The target is a jacalin-type lectin domain-containing protein from Panicum hallii.

Target sequence: MATKVGPFGSGGGNSQDIDSDQTPASLKKIEIWSVNGSGGLINAISFTYETVGNDDTMSAIWGTDKGVHNRISIPSHVYVTRLSGKFDSNGVKSLTVFTSDGTTYGPYGDAASGKDFDIPVVKSAIVAFFGRSGQVLHAVGAYVVPKSC

Starting antibody Fv, numbered sequentially along each chain: VH: DVQLQESGPSLVKPSQTLSLTCSVTGDSITSGLWSWIRKFPGNRLEYMGYVNRSGSTNYNPSLKSRISITRDTSKNQYYLDLNSVTTEDTATYYCANYNRRYWGQGTLVTVSA VL: DIVLTQSPATLSVTPGNSVSLSCRASQSIGQFLHWYQQKSHESPRLLIKAASTLVSGIPSRFSGSGSGTDFTLSINSVETEDFGMYFCQQSETHNLTFGGGTKLEIK

The two are predicted to dock like this:
């Protein structure tokens, strides 16, 4: 059973989520479009996940696919352990993704300005996202499932 | 059981707009990615674009100036509009659910004077 | 963007023999490669997802292998209902692309 954490960001844009009849089990890929550095932001996110029923599911692009396109491929034995970043009244300013093999991806966007957020998980994995988007990524949250064995 | 059915004209004149409807049963179009794919004479398949649960779209860059994909959730239908068609747009058009991999039967659209 | 090259274009086989169909990507697509069958007057049917995962209801004589840029669909002991077109398709990018297809025909 997945627990939703968040979202963090602004109230702009439209609500974005995975299908309500799906149970996410593992992340396979994360894509982030950003303008990096001072004055930057997160323009969009997309992700690919596998459900409990072994369906591969690719999310739509939440936001606008402009700026630097960063792709994070997640091997089957690796899982996401933390999502952190910054936001302001306009939306998500930066994202950083941490995986169980000790790799850090990012920070993407403007890591210097905005209010901090952090979603660290213990004995758990981040397996999907939800949030809000329009021209940019306005808010982001995570689905968390326990990792056993 | 998800079923998809394309409908629309089989003949369109050059420079006009090709308009097709996909009727969906067995699932809500507010779930998944709902796409259009076409097959040209000679068996080449081309992804055209999708619409998602929130009404957001993604289009093949080669078609982006001419394509519109929309939906009507109350009718559980989604639509293709392709503007300014030429004879090179003659193809069999399929609607498909990308995430669950269901396809309609396809409808042949011929563009000729 | 990502070009998928299928070979051979046509493959002639006697029922009972085994065949392999190739799909090569112009850049790495990881495991995000899918195989479809299309018979005359039918819509495409998904056979293999994520390079090697057999779709429920598809006969076990079909299998897939590969990762990165080189992928193979194998049909062990071809049956008469297997003749038709086979396409690979990538989902590494949002601009999905298909291979040109392989026609499997009776020898």
């Amino acid at each position: 059973m997945a627990t939703k954490v968040g979202p963090f960001g602004s109230g702009g844009g439209n609500s974005q989520d995975i299908d309500s009849d799906q149970t996410p089990a593992s992340l396979k890929k994360i894509e982030i479009w950003s303008v990096n550095g001072s004055g930057g932001l997160i323009n969009a996110i997309s992700f690919t996940y596998e459900t409990v029923g072994n369906d591969d599911t690719m999310s739509a692009i939440w936001g606008t696919d402009k700026g630097v396109h960063n792709r994070i491929s997640i091997p089957s034995h690796v899982y996401v352990t933390r999502l952190s970043g910054k936001f302001d009244s306009n939306g998500v300013k930066s994202l950083t993704v941490f995986t169980s093999d000790g790799t850090t991806y990012g920070p993407y966007g403007d890591a210097a300005s905005g209010k901090d957020f952090d979603i660290p998980v213990v004995k758990s994995a981040i397996v999907a996202f939800f949030g809000r988007s329009g021209q940019v990524l306005h808010a982001v949250g995570a689905y968390v499932v326990p990792k056993s064995c | 059981d998800v079923q998809l059915q394309e409908s629309g004209p089989s003949l369109v004149k050059p420079s006009q707009t090709l308009s097709l409807t996909c009727s969906v049963t067995g699932d809500s179009i507010t779930s998944g990615l709902w796409s259009w794919i076409r097959k040209f004479p000679g068996n080449r398949l081309e992804y055209m674009g999708y619409v998602n649960r929130s009404g957001s779209t993604n289009y093949n860059p080669s078609l982006k100036s001419r394509i519109s994909i929309t939906r009507d959730t109350s009718k559980n239908q989604y639509y293709l509009d392709l503007n300014s068609v030429t004879t090179e747009d003659t193809a069999t058009y399929y609607c498909a659910n990308y995430n669950r991999r269901y396809w309609g039967q396809g409808t042949l659209v011929t563009v000729s004077a | 963007d990502i070009v998928l090259t299928q070979s051979p274009a046509t493959l002639s086989v006697t029922p009972g023999n085994s065949v392999s169909l190739s799909c090569r990507a112009s850049q790495s697509i990881g495991q995000f490669l899918h195989w479809y069958q299309q018979k005359s007057h039918e819509s495409p049917r998904l056979l293999i997802k994520a390079a090697s995962t057999l779709v429920s209801g598809i006969p076990s004589r079909f299998s897939g292998s590969g990762s990165g840029t080189d992928f193979t669909l194998s049909i062990n002991s071809v049956e008469t209902e297997d003749f038709g077109m086979y396409f690979c398709q990538q989902s590494e990018t949002h601009n999905l692309t298909f291979g040109g297809g392989t026609k499997l025909e009776i020898k």

All structures and binding changes are computed, reflecting how a model judges each variant's interface, and none is measured.

## Variant 1

VH Leu33→Pro, in CDR-H1, gives a large predicted loss of affinity. Leu33 packs against target Ala60, whereas proline only grazes it, and VL His94 loses its own contact with that alanine. The shorter, rigid residue probably leaves this small nonpolar patch poorly covered. The starting design remains the incumbent.

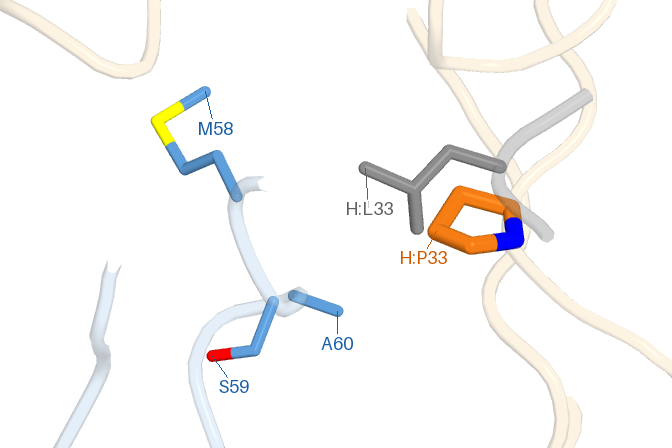
VH Leu33→Pro near target Met58, Ser59 and Ala60, with the old side chain gray, the new one orange and target residues blue. Throughout, dashed lines are the polar contacts of just the one model drawn; only those that persist from model to model count as bonds in the text.

## Variant 2

With VH Ser54→Val, VH Arg101→Ile and VL Glu92→Leu, predicted affinity decreases sharply. In the incumbent, VH Ser54 hydrogen-bonds to target Gln16, VH Arg101 brushes target Asp56, and VL Glu92 forms salt bridges with target Lys29 and Arg71. Nonpolar side chains cannot make such polar bonds, but the variant has no reliable docked structure and the loss cannot be traced to one replacement.

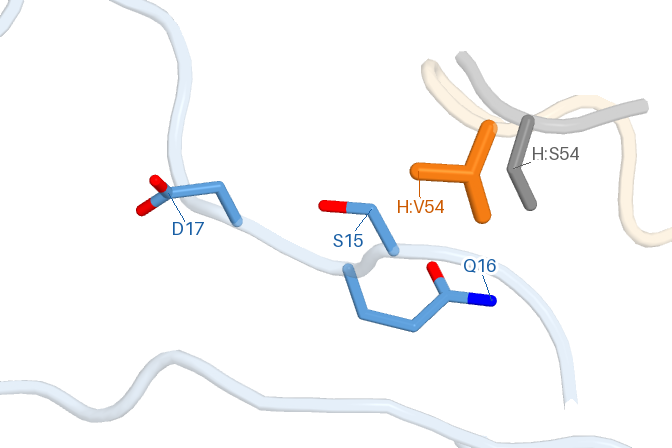
VH Ser54→Val, overlaid on the incumbent's pose, near target Ser15, Gln16 and Asp17.

## Variant 3

A large predicted loss follows VH Ser31→His, VH Asn52→Phe and VL His94→Phe. The model cannot place this antibody with confidence. Originally, VH Ser31 lies at the edge of target Asp19 and Asp21, and VH Asn52 rests against target Ala60. VL His94, in CDR-L3, hydrogen-bonds to target Ser46 while covering Met58, Ala60 and Ile61. Phenylalanine cannot supply that bond, and added bulk near Ala60 may also be to blame.

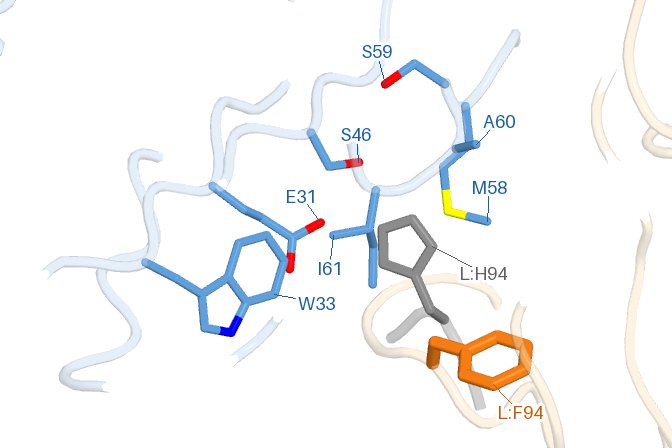
VL His94→Phe, overlaid on the incumbent's pose, among target Glu31, Trp33, Ser46 and Met58 through Ile61.

## Variant 4

Predicted affinity decreases steeply with VH Asn99→Leu and VL Phe32→Pro. VH Asn99, in CDR-H3, sits against target Thr57, and VL Phe32, in CDR-L1, lies on target Lys29 and Thr48. Neither new residue keeps a stable contact, and VL Glu92 loses its salt bridge to target Arg71. Reduced coverage of the target's strands is a likely cause, although the replacements are not tested separately.

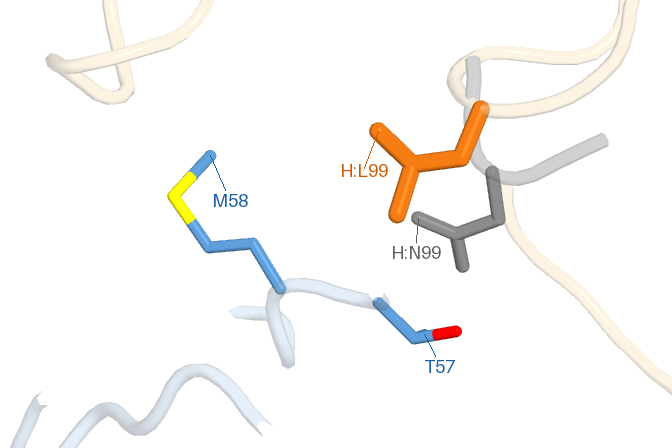
VH Asn99→Leu beside target Thr57 and Met58.

## Variant 5

VH Ser31→Lys and VH Asn52→Asp together increase predicted affinity. Where serine hardly reaches the target's acidic loop, VH Lys31 lies along Asp19 and forms a salt bridge with Asp21. VH Asp52, close to asparagine in size, retains the contact with target Ala60, while VH Arg53 loses a hydrogen bond to the target Ile18 backbone. Charge complementarity is a plausible explanation, but the gain belongs to the pair. This variant becomes the incumbent.

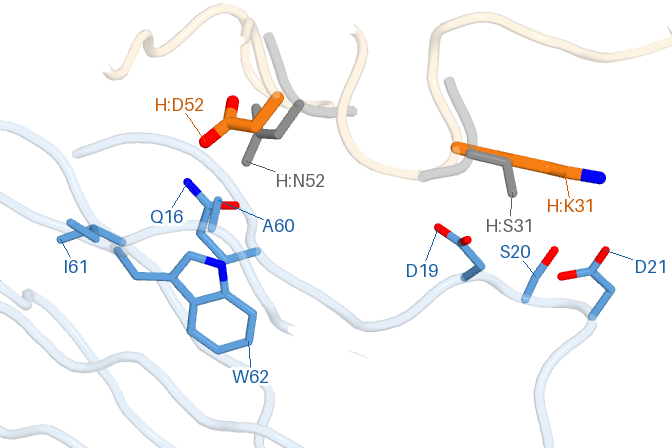
VH Ser31→Lys and Asn52→Asp with target Gln16, Asp19 through Asp21, and Ala60 through Trp62.

## Variant 6

Combining VH Leu33→Arg, VL Phe32→Lys and VL Thr93→Glu leaves predicted affinity essentially unchanged. VH Arg33 keeps the contact with target Ala60, extends over Ser59 and hydrogen-bonds to the Met58 backbone. VL Lys32 trades packing on target Lys28, Lys29 and Thr48 for a salt bridge with Asp56. VL Glu93 turns a marginal contact with target Arg71 into a salt bridge. However, VH Lys31 and Gly32 lose their hold on target Asp19 and Asp21, which may cancel these additions. The incumbent stays.

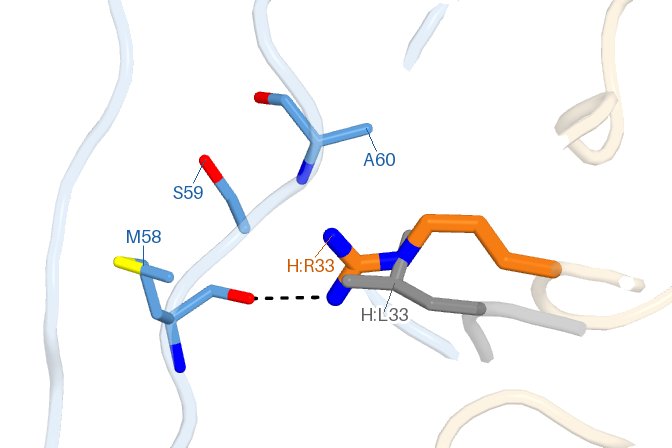
VH Leu33→Arg beside target Met58, Ser59 and Ala60.

## Variant 7

The single replacement VH Tyr98→Leu, in CDR-H3, yields a predicted gain. Tyrosine packs against target Met58, while leucine makes no lasting target contact, so direct contacts do not explain the result. Elsewhere, VH Arg101 gains a salt bridge with target Asp55, and VH Arg53 regains its bond to the target Ile18 backbone. The smaller side chain may let the loops settle more favorably. Leu98 is carried forward.

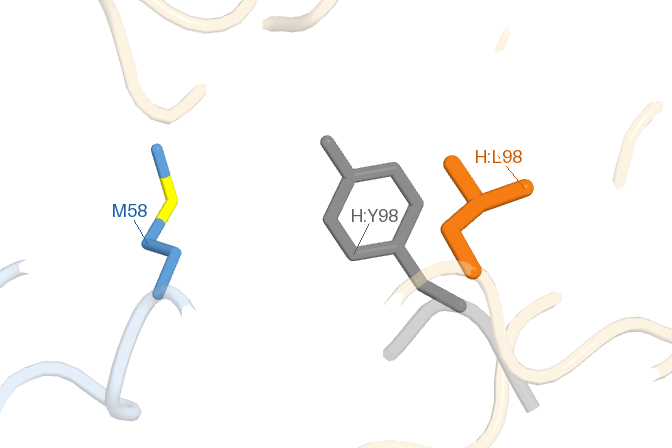
VH Tyr98→Leu near target Met58.

## Variant 8

For VH Ile29→Val, VH Arg101→Lys and VL Glu92→Phe, the predicted loss is large, and no dependable pose emerges. VH Ile29 has no persistent target contact, so any effect there is probably indirect. VH Lys101 keeps the charge that pairs with target Asp55 but lacks arginine's reach and hydrogen-bonding geometry. VL Phe92 cannot form glutamate's salt bridges with target Lys29 and Arg71. Which change matters is unresolved.

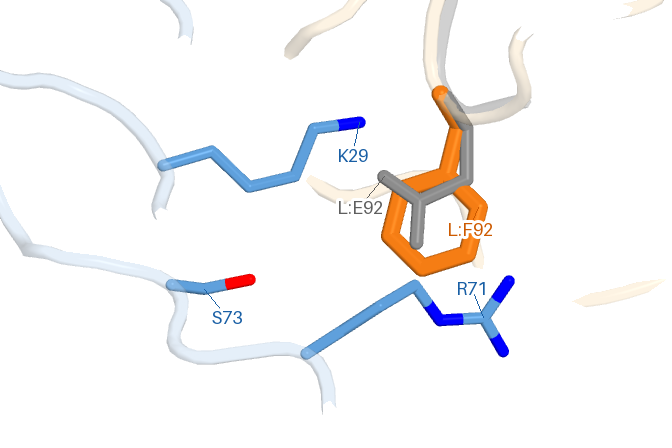
VL Glu92→Phe, overlaid on the incumbent's pose, near target Lys29, Arg71 and Ser73.

## Variant 9

VH Lys31→Ala, VH Asp52→Leu and VL His34→Tyr decrease predicted affinity markedly. VH Ala31 still touches target Asp19 and bonds to it through the backbone, but the salt bridge to Asp21 is gone. Backbone-mediated bonds from VH Gly32 to target Asp19, and from VH Arg53 to target Asp17 and Ile18, also disappear. VH Leu52 still contacts target Ala60, and VL Tyr34 adds a hydrogen bond to target Asp56. The weakened grip on the acidic loop seems to outweigh that addition.

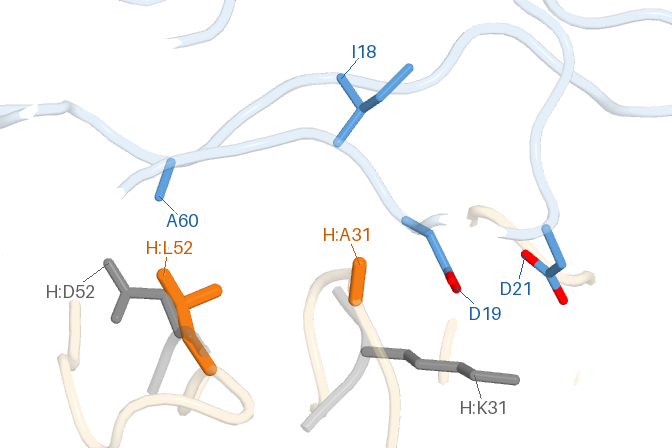
VH Lys31→Ala and Asp52→Leu with target Ile18, Asp19, Asp21 and Ala60.

## Variant 10

Predicted affinity increases with VH Ser54→Asn, VH Ser56→Arg and VL Glu92→Leu. In CDR-H2, Asn54 converts slight contacts into packing on target Asn14 and a hydrogen bond to Gln16. VH Arg56 reaches the backbone of target Gly63 and Gly134, where serine made no steady contact. VL Leu92 gives up the salt bridges but packs against target Arg71 and keeps its backbone bond to Lys29. VH Arg53 again loses its bond to target Ile18.

The longer CDR-H2 side chains may drive the gain, though no replacement is isolated. Leu92 also appears in variant 2, so it is unlikely to explain that loss alone. All three replacements enter the incumbent.

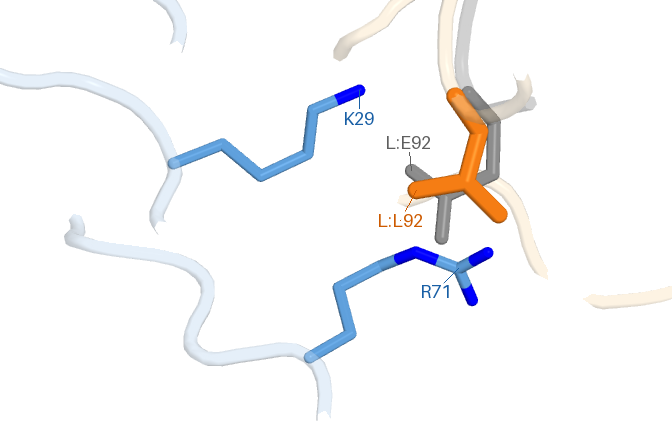
VL Glu92→Leu beside target Lys29 and Arg71.

## Variant 11

The replacements VH Arg100→Ser, VL Phe32→Ile and VL Leu92→Lys produce a large predicted loss. VH Ser100 cannot maintain arginine's salt bridges with target Asp19 and Asp21. VL Ile32 only skims target Lys29, whereas phenylalanine covers Lys28 and Lys29. VL Lys92 keeps the backbone bond but leaves target Arg71, perhaps through charge repulsion. Target Asp55 also changes partners, from VH Arg101 to VL Lys49, which releases target Glu50. With both the acidic and basic patches disturbed, no single cause stands out.

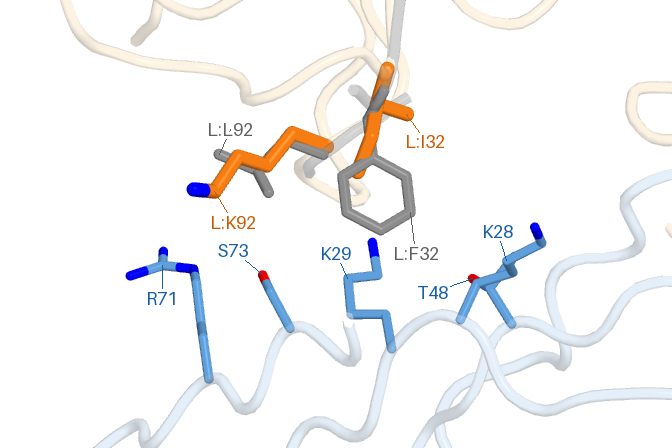
VL Leu92→Lys and Phe32→Ile near target Lys28, Lys29, Thr48, Arg71 and Ser73.

## Variant 12

VL Leu92→Phe makes no appreciable difference to predicted affinity. Both residues pack against target Arg71 and bond to Lys29 through the backbone, so the extra bulk appears to be tolerated without benefit. This suggests that Phe92 alone does not account for the loss in variant 8, although the background differs. The incumbent keeps leucine.

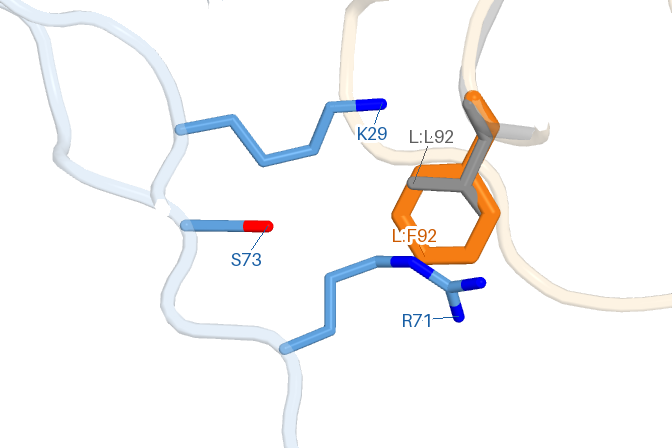
VL Leu92→Phe near target Lys29, Arg71 and Ser73.

## Variant 13

Changing CDR-H2 through VH Tyr50→Arg, Asn54→Gly and Arg56→Tyr greatly decreases predicted affinity. The docking becomes uncertain, leaving only the old contacts as a guide. VH Arg50 puts a charge where an aromatic ring covered target Ala60, and VH Gly54 has no side chain to offer target Asn14 or Gln16. VH Tyr56 is unlikely to reproduce arginine's bonds to the target Gly63 and Gly134 backbone. Any of these could contribute.

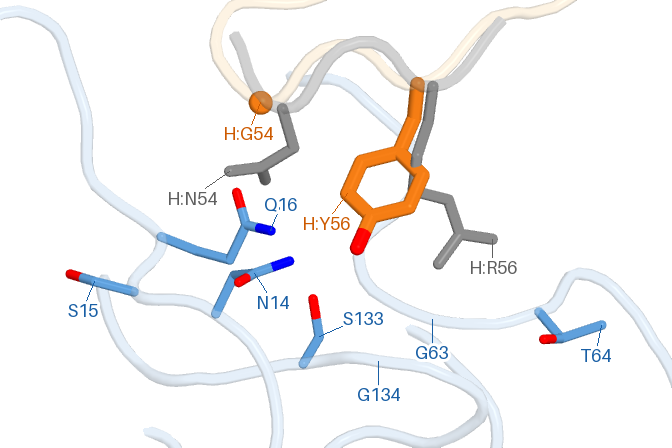
VH Arg56→Tyr and Asn54→Gly, overlaid on the incumbent's pose, near target Asn14 through Gln16, Gly63, Thr64, Ser133 and Gly134.

## Variant 14

VH Asn54→Tyr, VL Leu92→Asp and VL Thr93→His result in a predicted loss. VH Tyr54 spreads over target Asn14 through Gln16, exchanging the hydrogen bond to Gln16 for one to the Ser15 backbone. VL Asp92 restores salt bridges with target Lys29 and Arg71, and VL His93 packs on and hydrogen-bonds to Arg71, which threonine only grazes. VH Tyr50 gains a bond to the target Ile61 backbone, while VL Lys49 stops packing on target Asn54. These mostly richer contacts do not explain the decrease, and the incumbent is retained.

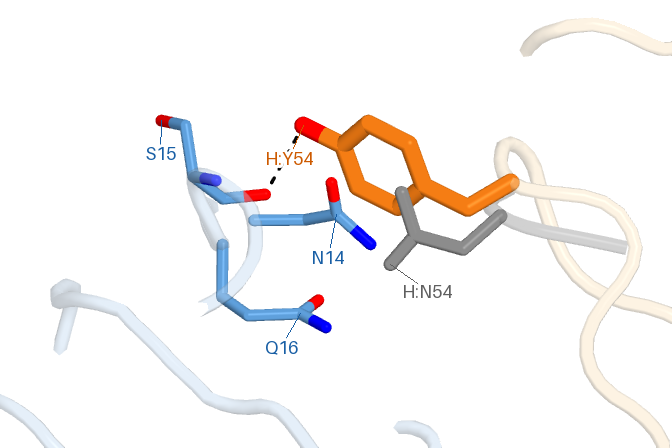
VH Asn54→Tyr beside target Asn14, Ser15 and Gln16.

## Final design

The best design is variant 10, which carries VH Ser31→Lys, Asn52→Asp, Ser54→Asn, Ser56→Arg and Tyr98→Leu, plus VL Glu92→Leu. Its interface is modelled with confidence, and its predicted affinity is far higher than that of the starting design.

Final sequence: VH: DVQLQESGPSLVKPSQTLSLTCSVTGDSITKGLWSWIRKFPGNRLEYMGYVDRNGRTNYNPSLKSRISITRDTSKNQYYLDLNSVTTEDTATYYCANLNRRYWGQGTLVTVSA VL: DIVLTQSPATLSVTPGNSVSLSCRASQSIGQFLHWYQQKSHESPRLLIKAASTLVSGIPSRFSGSGSGTDFTLSINSVETEDFGMYFCQQSLTHNLTFGGGTKLEIK

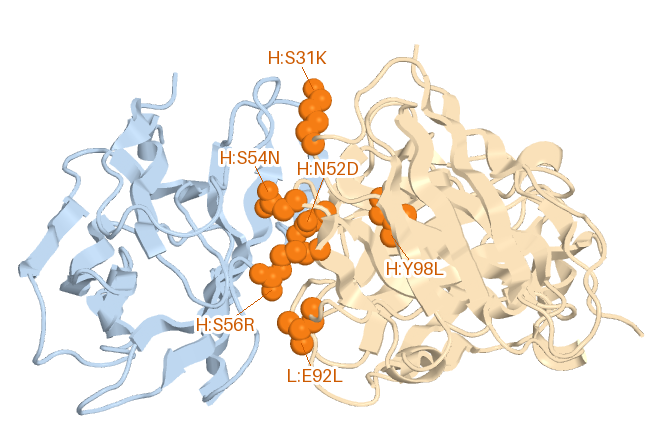
The final complex, with the target pale blue, the binder pale orange and side chains that differ from the start as orange spheres.

## What the predictions favor

The predictions favor long, positively charged side chains facing the target's acidic loop and strand: VH Lys31 and Arg100 at Asp19 and Asp21, VH Arg101 at Asp55, and framework VL Lys49 at Glu50 and Asp56. In CDR-H2, they favor hydrogen-bonding side chains, with Asn54 at target Gln16 and Arg56 at the target Gly63 and Gly134 backbone.

The target's Met58, Ala60 and Ile61 patch is best kept covered, here by VH Leu33, Tyr50, the compact Asp52 and VL His94, which also bonds to target Glu31 and Ser46. VH position 98 does better with leucine than with tyrosine. On the basic patch, VL Phe32 lies against target Lys28 and Lys29, and either leucine or phenylalanine at VL position 92 serves against target Arg71 without a salt bridge.

The clearest thing to avoid is proline at VH position 33. Combined replacements also argue, less directly, against removing the basic residues, placing large nonpolar groups at VH position 52, stripping the CDR-H2 hydrogen bonds or putting lysine beside target Arg71. Added contacts alone do not ensure a predicted gain, particularly when the hold on target Asp19 and Asp21 is lost.